# Fitting a helical minibinder to a Patulibacter thermonuclease family protein

An exposed hydrophobic helix poses a particular chemical problem: a partner must cover its greasy side chains without stranding the polar groups among them. Such a helix lay near the N-terminus of this target, a thermonuclease family protein from Patulibacter. All structures were computed, and each change was judged by a prediction of the interface rather than by experiment.

Target sequence: MPFATTRTPWVQALACTIVALAVNGCGTGTSGTGGGAPPGGAGADGAPVRDGGRVTRVVDGDTVHVRIRGGGDETVRLALVDAPESSTTRYGRTECGGVEATTFLRRLVDGREVALRRPGGEDRDRFGRTVAELMADGRSVDEQVVAAGWAKPFRVPSTAGGSAANRRIRTAADDARTDRVGVWRLCGGFERR

Starting binder, 93 residues: GLSPEEILKEKMKEAFDLLIEFMRLYKEGKLSKESQDAYTEFLQYLMKDMHANFGDSERFKKFKALFLKILIAFDNGEKIAEEDIKEMKKLYN

Backbone model:
Amino acid sequence: MPFATTRTPWVQALACTIVALAVNGCGTGTSGTGGGAPPGGAGADGAPVRDGGRVTRVVDGDTVHVRIRGGGDETVRLALVDAPESSTTRYGRTECGGVEATTFLRRLVDGREVALRRPGGEDRDRFGRTVAELMADGRSVDEQVVAAGWAKPFRVPSTAGGSAANRRIRTAADDARTDRVGVWRLCGGFERR
Amino acid sequence: GLSPEEILKEKMKEAFDLLIEFMRLYKEGKLSKESQDAYTEFLQYLMKDMHANFGDSERFKKFKALFLKILIAFDNGEKIAEEDIKEMKKLYN
């Protein structure tokens, strides 16, 4: 080799960010757009799925932005999961596993087509976010996140109309805890707020 | 609540722990391109957030310099100096 390999792309991106914060002049690279698979809009348990779109951004381990087909952008809160907090907010700290949960969800859905399964039709939470279970390729994203140990079940009542989904979520959570994956391995369990 | 200094220390620790994990997984060949992009994007966010809130802090300025030094060493194929790791930890412990 007549010359050493130059820079690792992600190292260069980070170094440019740090230099740009000190001085102007390091170009911010355009973020790559995620490749998209065709829509796979059916819910795992056969529930009617009437809307969906492309995930345009993963905000944290249980929140995404979706460009709805024939509509605008929506902020979607994953209905069945509670991921560790990944940013410093008015609460003053990040929870153990929050960044990893965000990274896992991003890897799983960013740039991909998803269907929204809304528990009460057009439910929104107190912050105006759409509350829905995400479905991709006929599988629940919420369940996959819990099964990997990156979120716990969120207010999943045993009597909810999606009782099959509730059972799968609770089973996935129990298995993740027993197998010590995700937050269970990294942190010993989820933090209490 | 946490003081501003404690908040900064917590953010610096989070960012450095993430960088160490990223470097380890990358060297082990365990990261897809998508995962590499995710780690990169989040580290960029953390650095920008700390800069916006603590950019005038001498502690943060030292953190940035060490973070960059470590990145350059990694890019050159060098082992990260144990002294640089110790100095980084002094900034947030």

In the starting model, the binder's Phe22, Tyr26 and Phe74 surrounded target Trp10. Its Leu43 and Leu71 covered target Leu14, and its Met47, Lys64 and Phe67 met target Ile18. Binder Gln44 and Asp75 hydrogen-bonded to target Thr17 and Thr8, respectively. Each mutant was made from, and compared with, the parent sequence, meaning the best design up to that point.

## The binder's periphery

The first mutant combined Glu10→Leu and Glu21→Lys in binder helix 1, and the modelled interface deteriorated. Neither position held a steady contact before or afterwards, yet the binder docked differently. Replacing two acids made it more positive, which may have suited an arginine-rich target poorly, but no direct contact explained the loss.

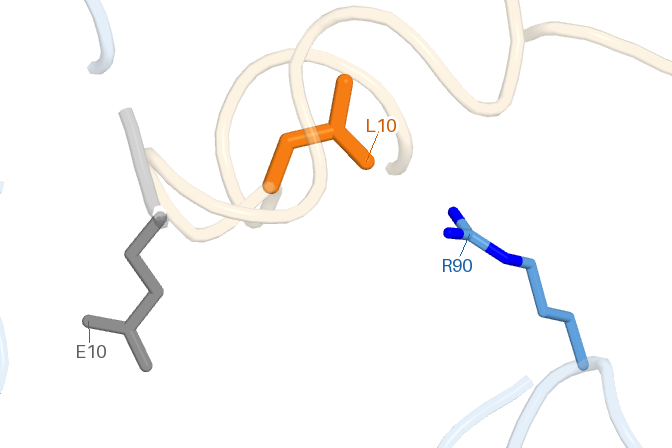
Glu10→Leu near target Arg90, with the old binder overlaid on the new pose; close-ups show old side chains in gray, new ones in orange and target residues in blue. Each close-up shows one of several predicted models, with close polar atoms joined by dashes; a bond that most other predictions lack is treated as absent in the text.

With Glu10→Asp and Ala38→Leu, the modelled interface was essentially unchanged. Position 10 stayed out of contact, while the larger side chain at 38, in helix 2, reached target Glu100 and Thr103. The pose shifted, bringing binder Glu14 into a salt bridge with target Arg57 and binder Glu21 against target Arg93. Binder Lys11 also approached Arg57, and repulsion may have offset these gains. The parent sequence was kept.

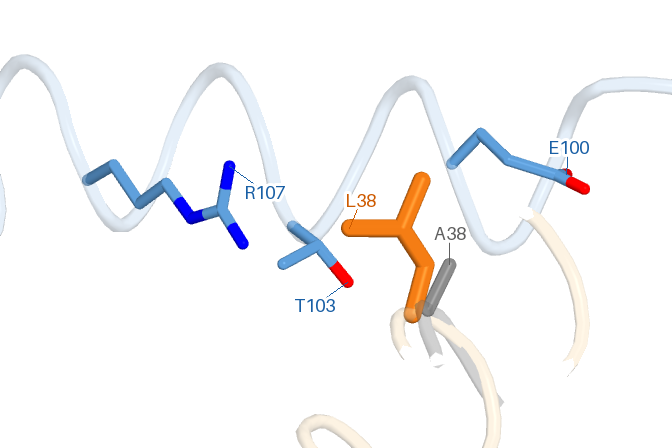
Ala38→Leu beside target Glu100, Thr103 and Arg107, with the old binder overlaid on the new pose.

## Around the target's hydrophobic helix

Leu43→Tyr and Lys64→Ile together made the modelled interface deteriorate. The original residues, in binder helices 2 and 3, had rested on target Leu14 and Ile18, but the mutant could not be placed reliably. A bulky phenol might have crowded Leu14, or a β-branched isoleucine might have fitted helix 3 poorly.

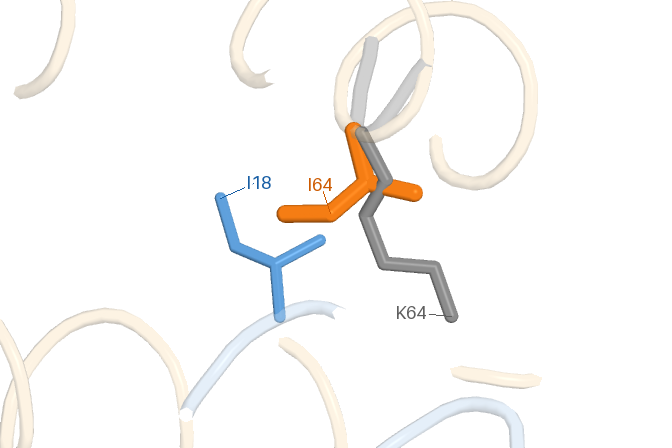
Lys64→Ile near target Ile18, with the mutant overlaid on the parent's pose.

The next mutant carried Phe42→Val and Lys64→Met, and the modelled interface improved. In a different pose, Val42 of helix 2 touched target Thr103, whereas the phenylalanine had had no steady partner. Met64 kept the contact with target Ile18. Methionine offers much of lysine's reach without its charge, and a smaller residue at 42 may have let helix 2 approach the target more closely. Neither change was tested alone, and both entered the parent sequence.

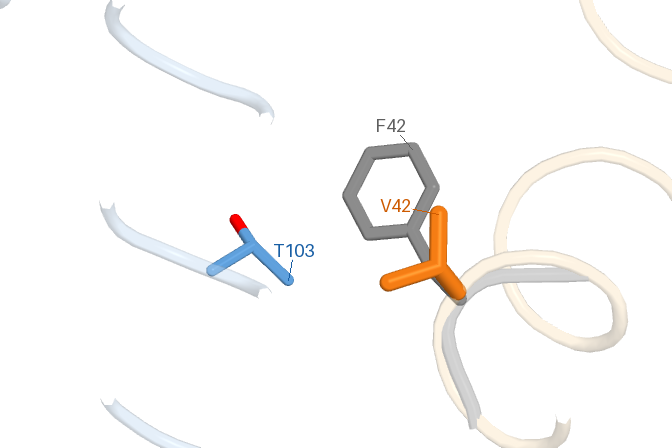
Phe42→Val beside target Thr103, with the old binder overlaid on the new pose.

When Arg24→Phe was paired with Leu43→Glu, the modelled interface deteriorated. Position 24, in helix 1, made no steady contact in either form. Glu43 still lay against target Leu14, though the binder had docked differently. Moving a carboxylate from water to a hydrocarbon surface is costly, so this was the likelier source of the loss.

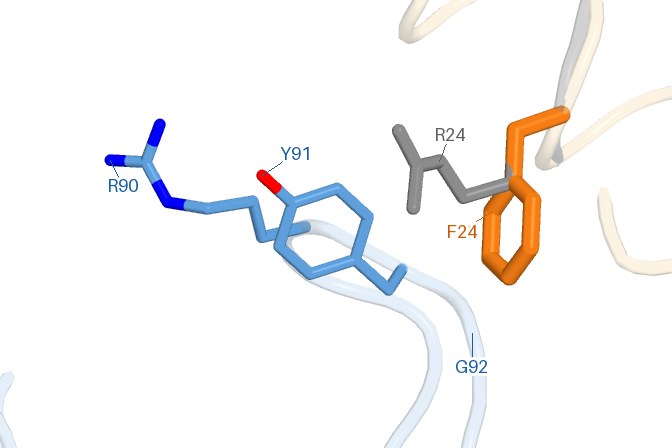
Arg24→Phe near target Arg90, Tyr91 and Gly92, with the old binder overlaid on the new pose.

Three changes in helix 2, Ala38→Met, Leu43→Met and Gln44→Met, caused the modelled interface to deteriorate. Met38 found no partner, and Met43 kept its place on target Leu14. Gln44 had hydrogen-bonded to target Thr17, but Met44 lost that bond and leaned on Leu14 instead. Binder Met47 also slipped away from both target residues. Even beside a greasy helix, a threonine hydroxyl may be better served by an amide than by more hydrophobic surface.

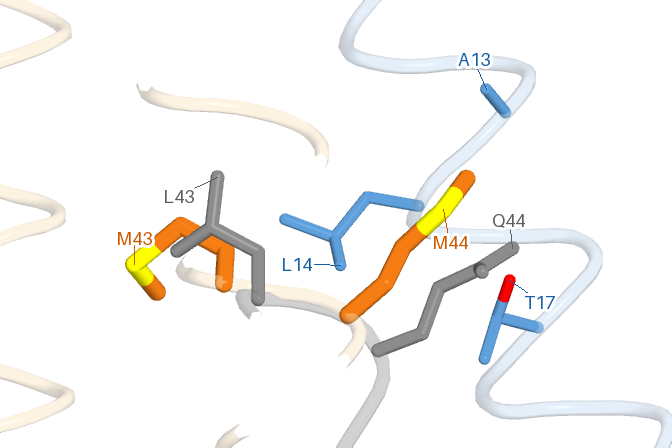
Gln44→Met and Leu43→Met beside target Ala13, Leu14 and Thr17.

## Exposed side chains and the tryptophan pocket

Lys11→Arg with Lys13→Arg left the modelled interface about level. Both helix 1 changes preserved the charge, and neither position engaged the target before or after. A shift in pose broke a salt bridge between binder Asp75 and target Arg7, at no evident cost. The changes were not retained.

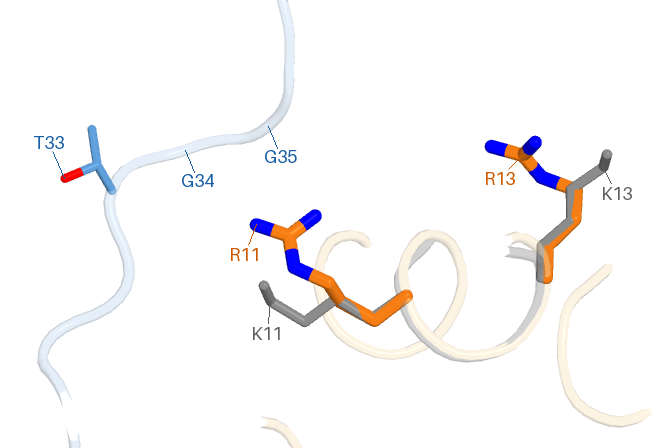
Lys11→Arg and Lys13→Arg near target Thr33, Gly34 and Gly35, with the old binder overlaid on the new pose.

Lys11→Arg was then combined with Asn76→Lys, and the modelled interface neither improved nor deteriorated appreciably. The pose moved, but position 11 and position 76, in helix 3, remained without steady partners. The parent sequence stood.

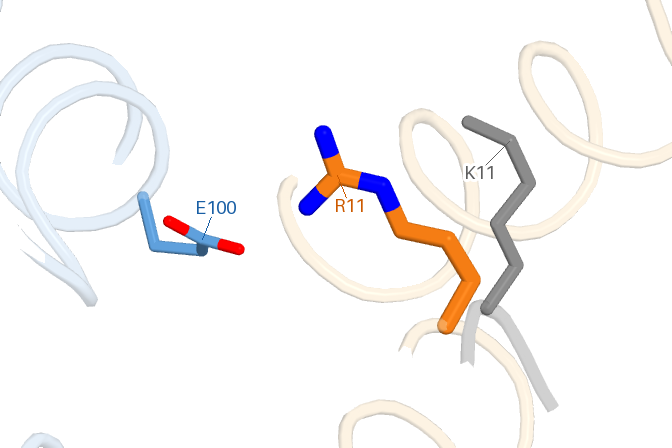
Lys11→Arg near target Glu100.

For Met23→Val and Phe74→Trp, the modelled interface stayed much the same. Position 23, in helix 1, only grazed target Trp10 with either side chain. In helix 3, Trp74 covered target Trp10 and Val11 as the phenylalanine had. Nearby contacts were traded: binder Leu19 gained Trp10, for example, while binder Thr40 and Met47 lost target Leu14. The pocket apparently accommodated a larger ring without benefiting, and the mutant was set aside.

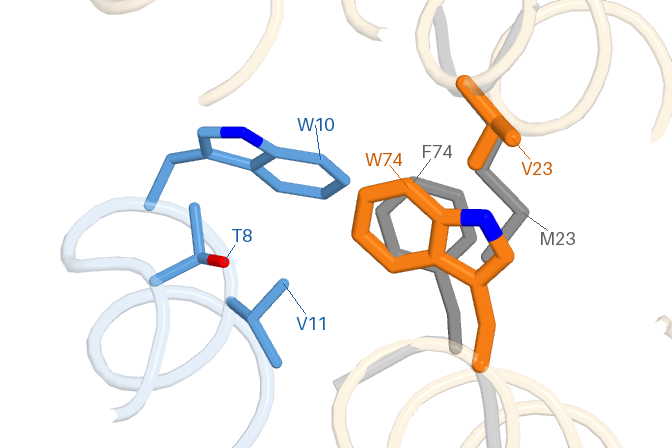
Phe74→Trp and Met23→Val around target Thr8, Trp10 and Val11, with the old binder overlaid on the new pose.

## The faces of binder helices 1 and 2

A mutant bearing Lys11→Arg, Asp17→Tyr and Leu46→Lys improved the modelled interface greatly. None of these positions had held a steady contact. Now Tyr17 lay on target Thr88 and Thr89, and Arg11 rested against target Arg57 despite their like charges, while Lys46 had no steady partner. In the shifted pose, binder Glu21 met target Arg93 and hydrogen-bonded to the backbone of target Thr94, and binder Ser35 bonded to target Glu100.

A tyrosine ring can cover threonine methyl groups, making it a plausible anchor for this second surface. Arg11 had brought no gain in earlier mutants, but the contributions were not separated here. All three changes joined the parent sequence.

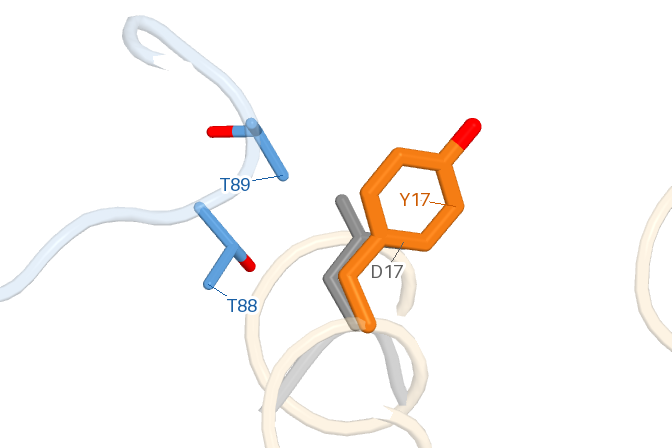
Asp17→Tyr against target Thr88 and Thr89, with the old binder overlaid on the new pose.

After Arg24→Glu, Val42→Asn and Met64→Ala, the modelled interface deteriorated sharply. Position 24 again had no partner. Val42 had by now settled against target Val99 and Thr102, contacts that the polar asparagine lost, and Ala64 scarcely reached target Ile18. The binder adopted a different pose, probably because hydrophobic packing had been weakened on both surfaces at once.

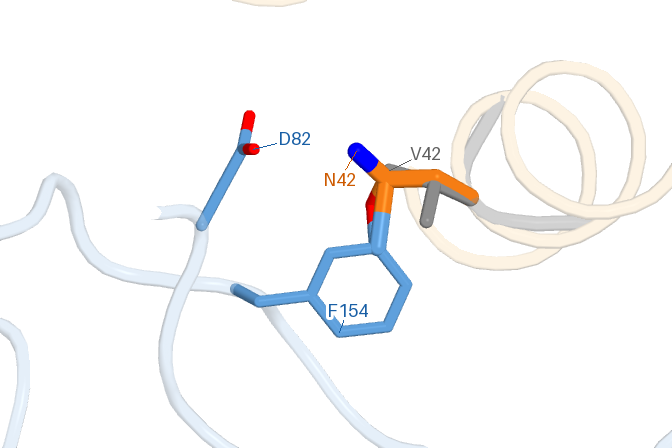
Val42→Asn near target Asp82 and Phe154, with the old binder overlaid on the new pose.

Met50→Ile and Asn76→Lys improved the modelled interface. Neither position, in helices 2 and 3 respectively, touched the target steadily before or afterwards, so contacts offered no explanation. Lys76 had appeared earlier in a neutral mutant, but with a different parent and companion change, which left the credit uncertain. Both changes were carried forward.

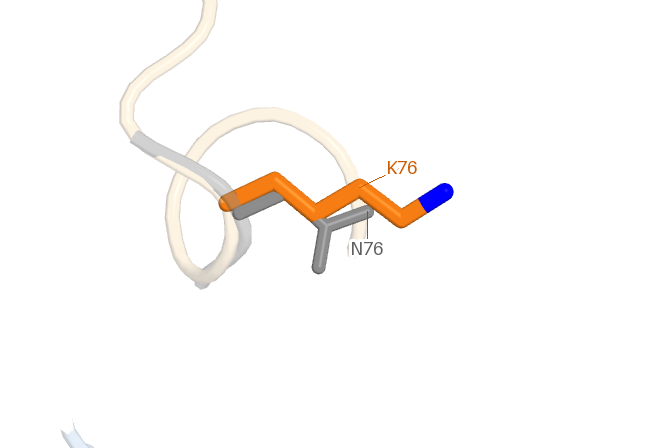
Asn76→Lys, with no target residue close enough to be drawn.

## Side chains along helices 2 and 3

Changing Ala38→Glu, Tyr39→Arg and Tyr45→Trp made the modelled interface deteriorate severely. Ala38 had nestled against target Val99 and Glu100, where a new acid would probably be repelled, and Glu38 made no steady contact. Tyr39 had hydrogen-bonded to target Thr94 and covered Val99, whereas Arg39 merely brushed Glu100.

Tyr45 had lain against target Val58, Arg106 and Asp110, hydrogen-bonding to the Val58 backbone and to Asp110. Trp45 kept none of these contacts. Tryptophan is also aromatic, but it is bulkier and lacks the hydroxyl. Any of the three changes could have driven the loss.

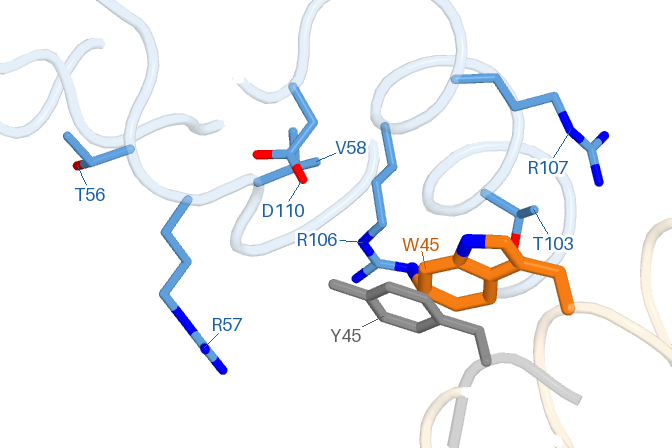
Tyr45→Trp among target residues including Arg57, Val58, Arg106 and Asp110.

The modelled interface deteriorated steeply with Tyr39→Leu, Glu41→Tyr and Leu68→Phe. Leu39 lost the tyrosine's contacts with target Thr94 and Val99, and Tyr41 gave up the glutamate's salt bridges to target Arg106 and Arg107. In helix 3, Phe68 extended the leucine's contact with target Ala15 to include Ile18 and Val19. That extra packing apparently could not compensate for the lost polar pairings, and helix 1 also came away from target Thr89.

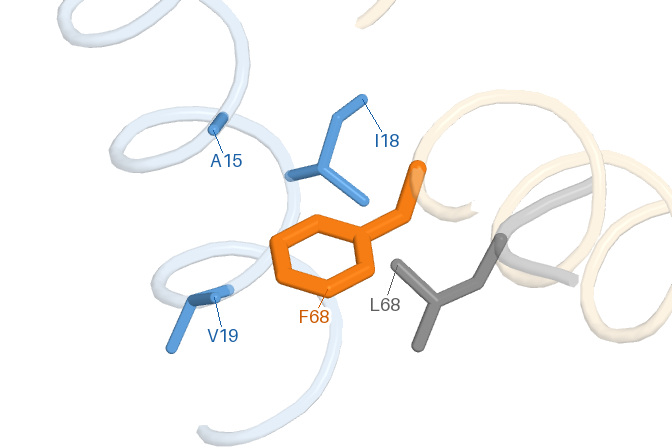
Leu68→Phe against target Ala15, Ile18 and Val19.

Leu25→Ile with Asp75→Ser made the modelled interface deteriorate. Position 25, in helix 1, lost only a glancing contact with target Thr94. Asp75 had hydrogen-bonded to target Gln12 and to both the backbone and side chain of target Thr8, while resting on target Val11. The shorter serine made none of those bonds, which was the likelier cause.

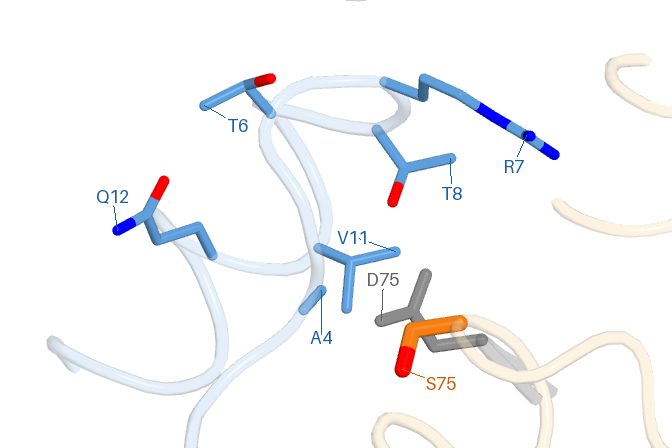
Asp75→Ser near target Thr8, Val11 and Gln12.

## The complete interface

The best design carried Lys11→Arg, Asp17→Tyr, Phe42→Val, Leu46→Lys, Met50→Ile, Lys64→Met and Asn76→Lys. Its modelled interface was confidently predicted and greatly improved over the start.

Final sequence: GLSPEEILKERMKEAFYLLIEFMRLYKEGKLSKESQDAYTEVLQYKMKDIHANFGDSERFKKFMALFLKILIAFDKGEKIAEEDIKEMKKLYN

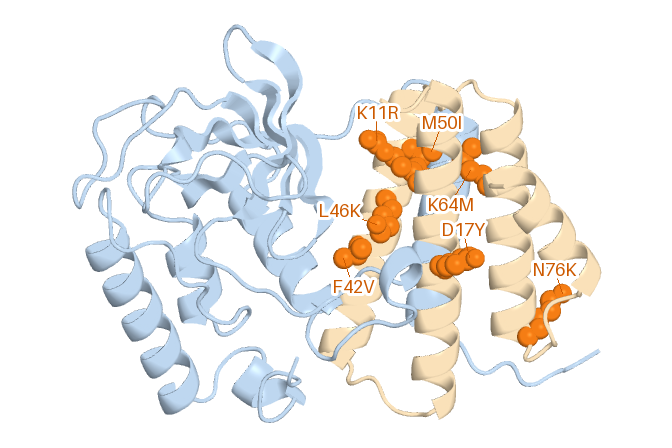
The final complex, with the target in pale blue, the binder in pale orange and side chains that differ from the start as orange spheres.

The predictions favored a binder spanning two target surfaces, although changes came in groups and individual preferences remained inferences. On the hydrophobic helix, they favored aromatic residues at binder positions 22, 26 and 74 around target Trp10, leucine at 43 against target Leu14, and a long nonpolar side chain at 64 against target Ile18. Binder Gln44 and Asp75 supplied the hydrogen bonds along that helix and its preceding loop.

On the second surface, they favored binder Tyr17 over target Thr88 and Thr89, a small residue at 38, and a compact hydrophobic one at 42. Tyrosines at 39 and 45 combined packing with hydrogen bonding, while an acid at 41 paired with target Arg106 and Arg107. The models argued against placing charge at 38 or 43, making 42 polar, shortening 64 or 75, and trading established hydrogen bonds or salt bridges for hydrophobic bulk.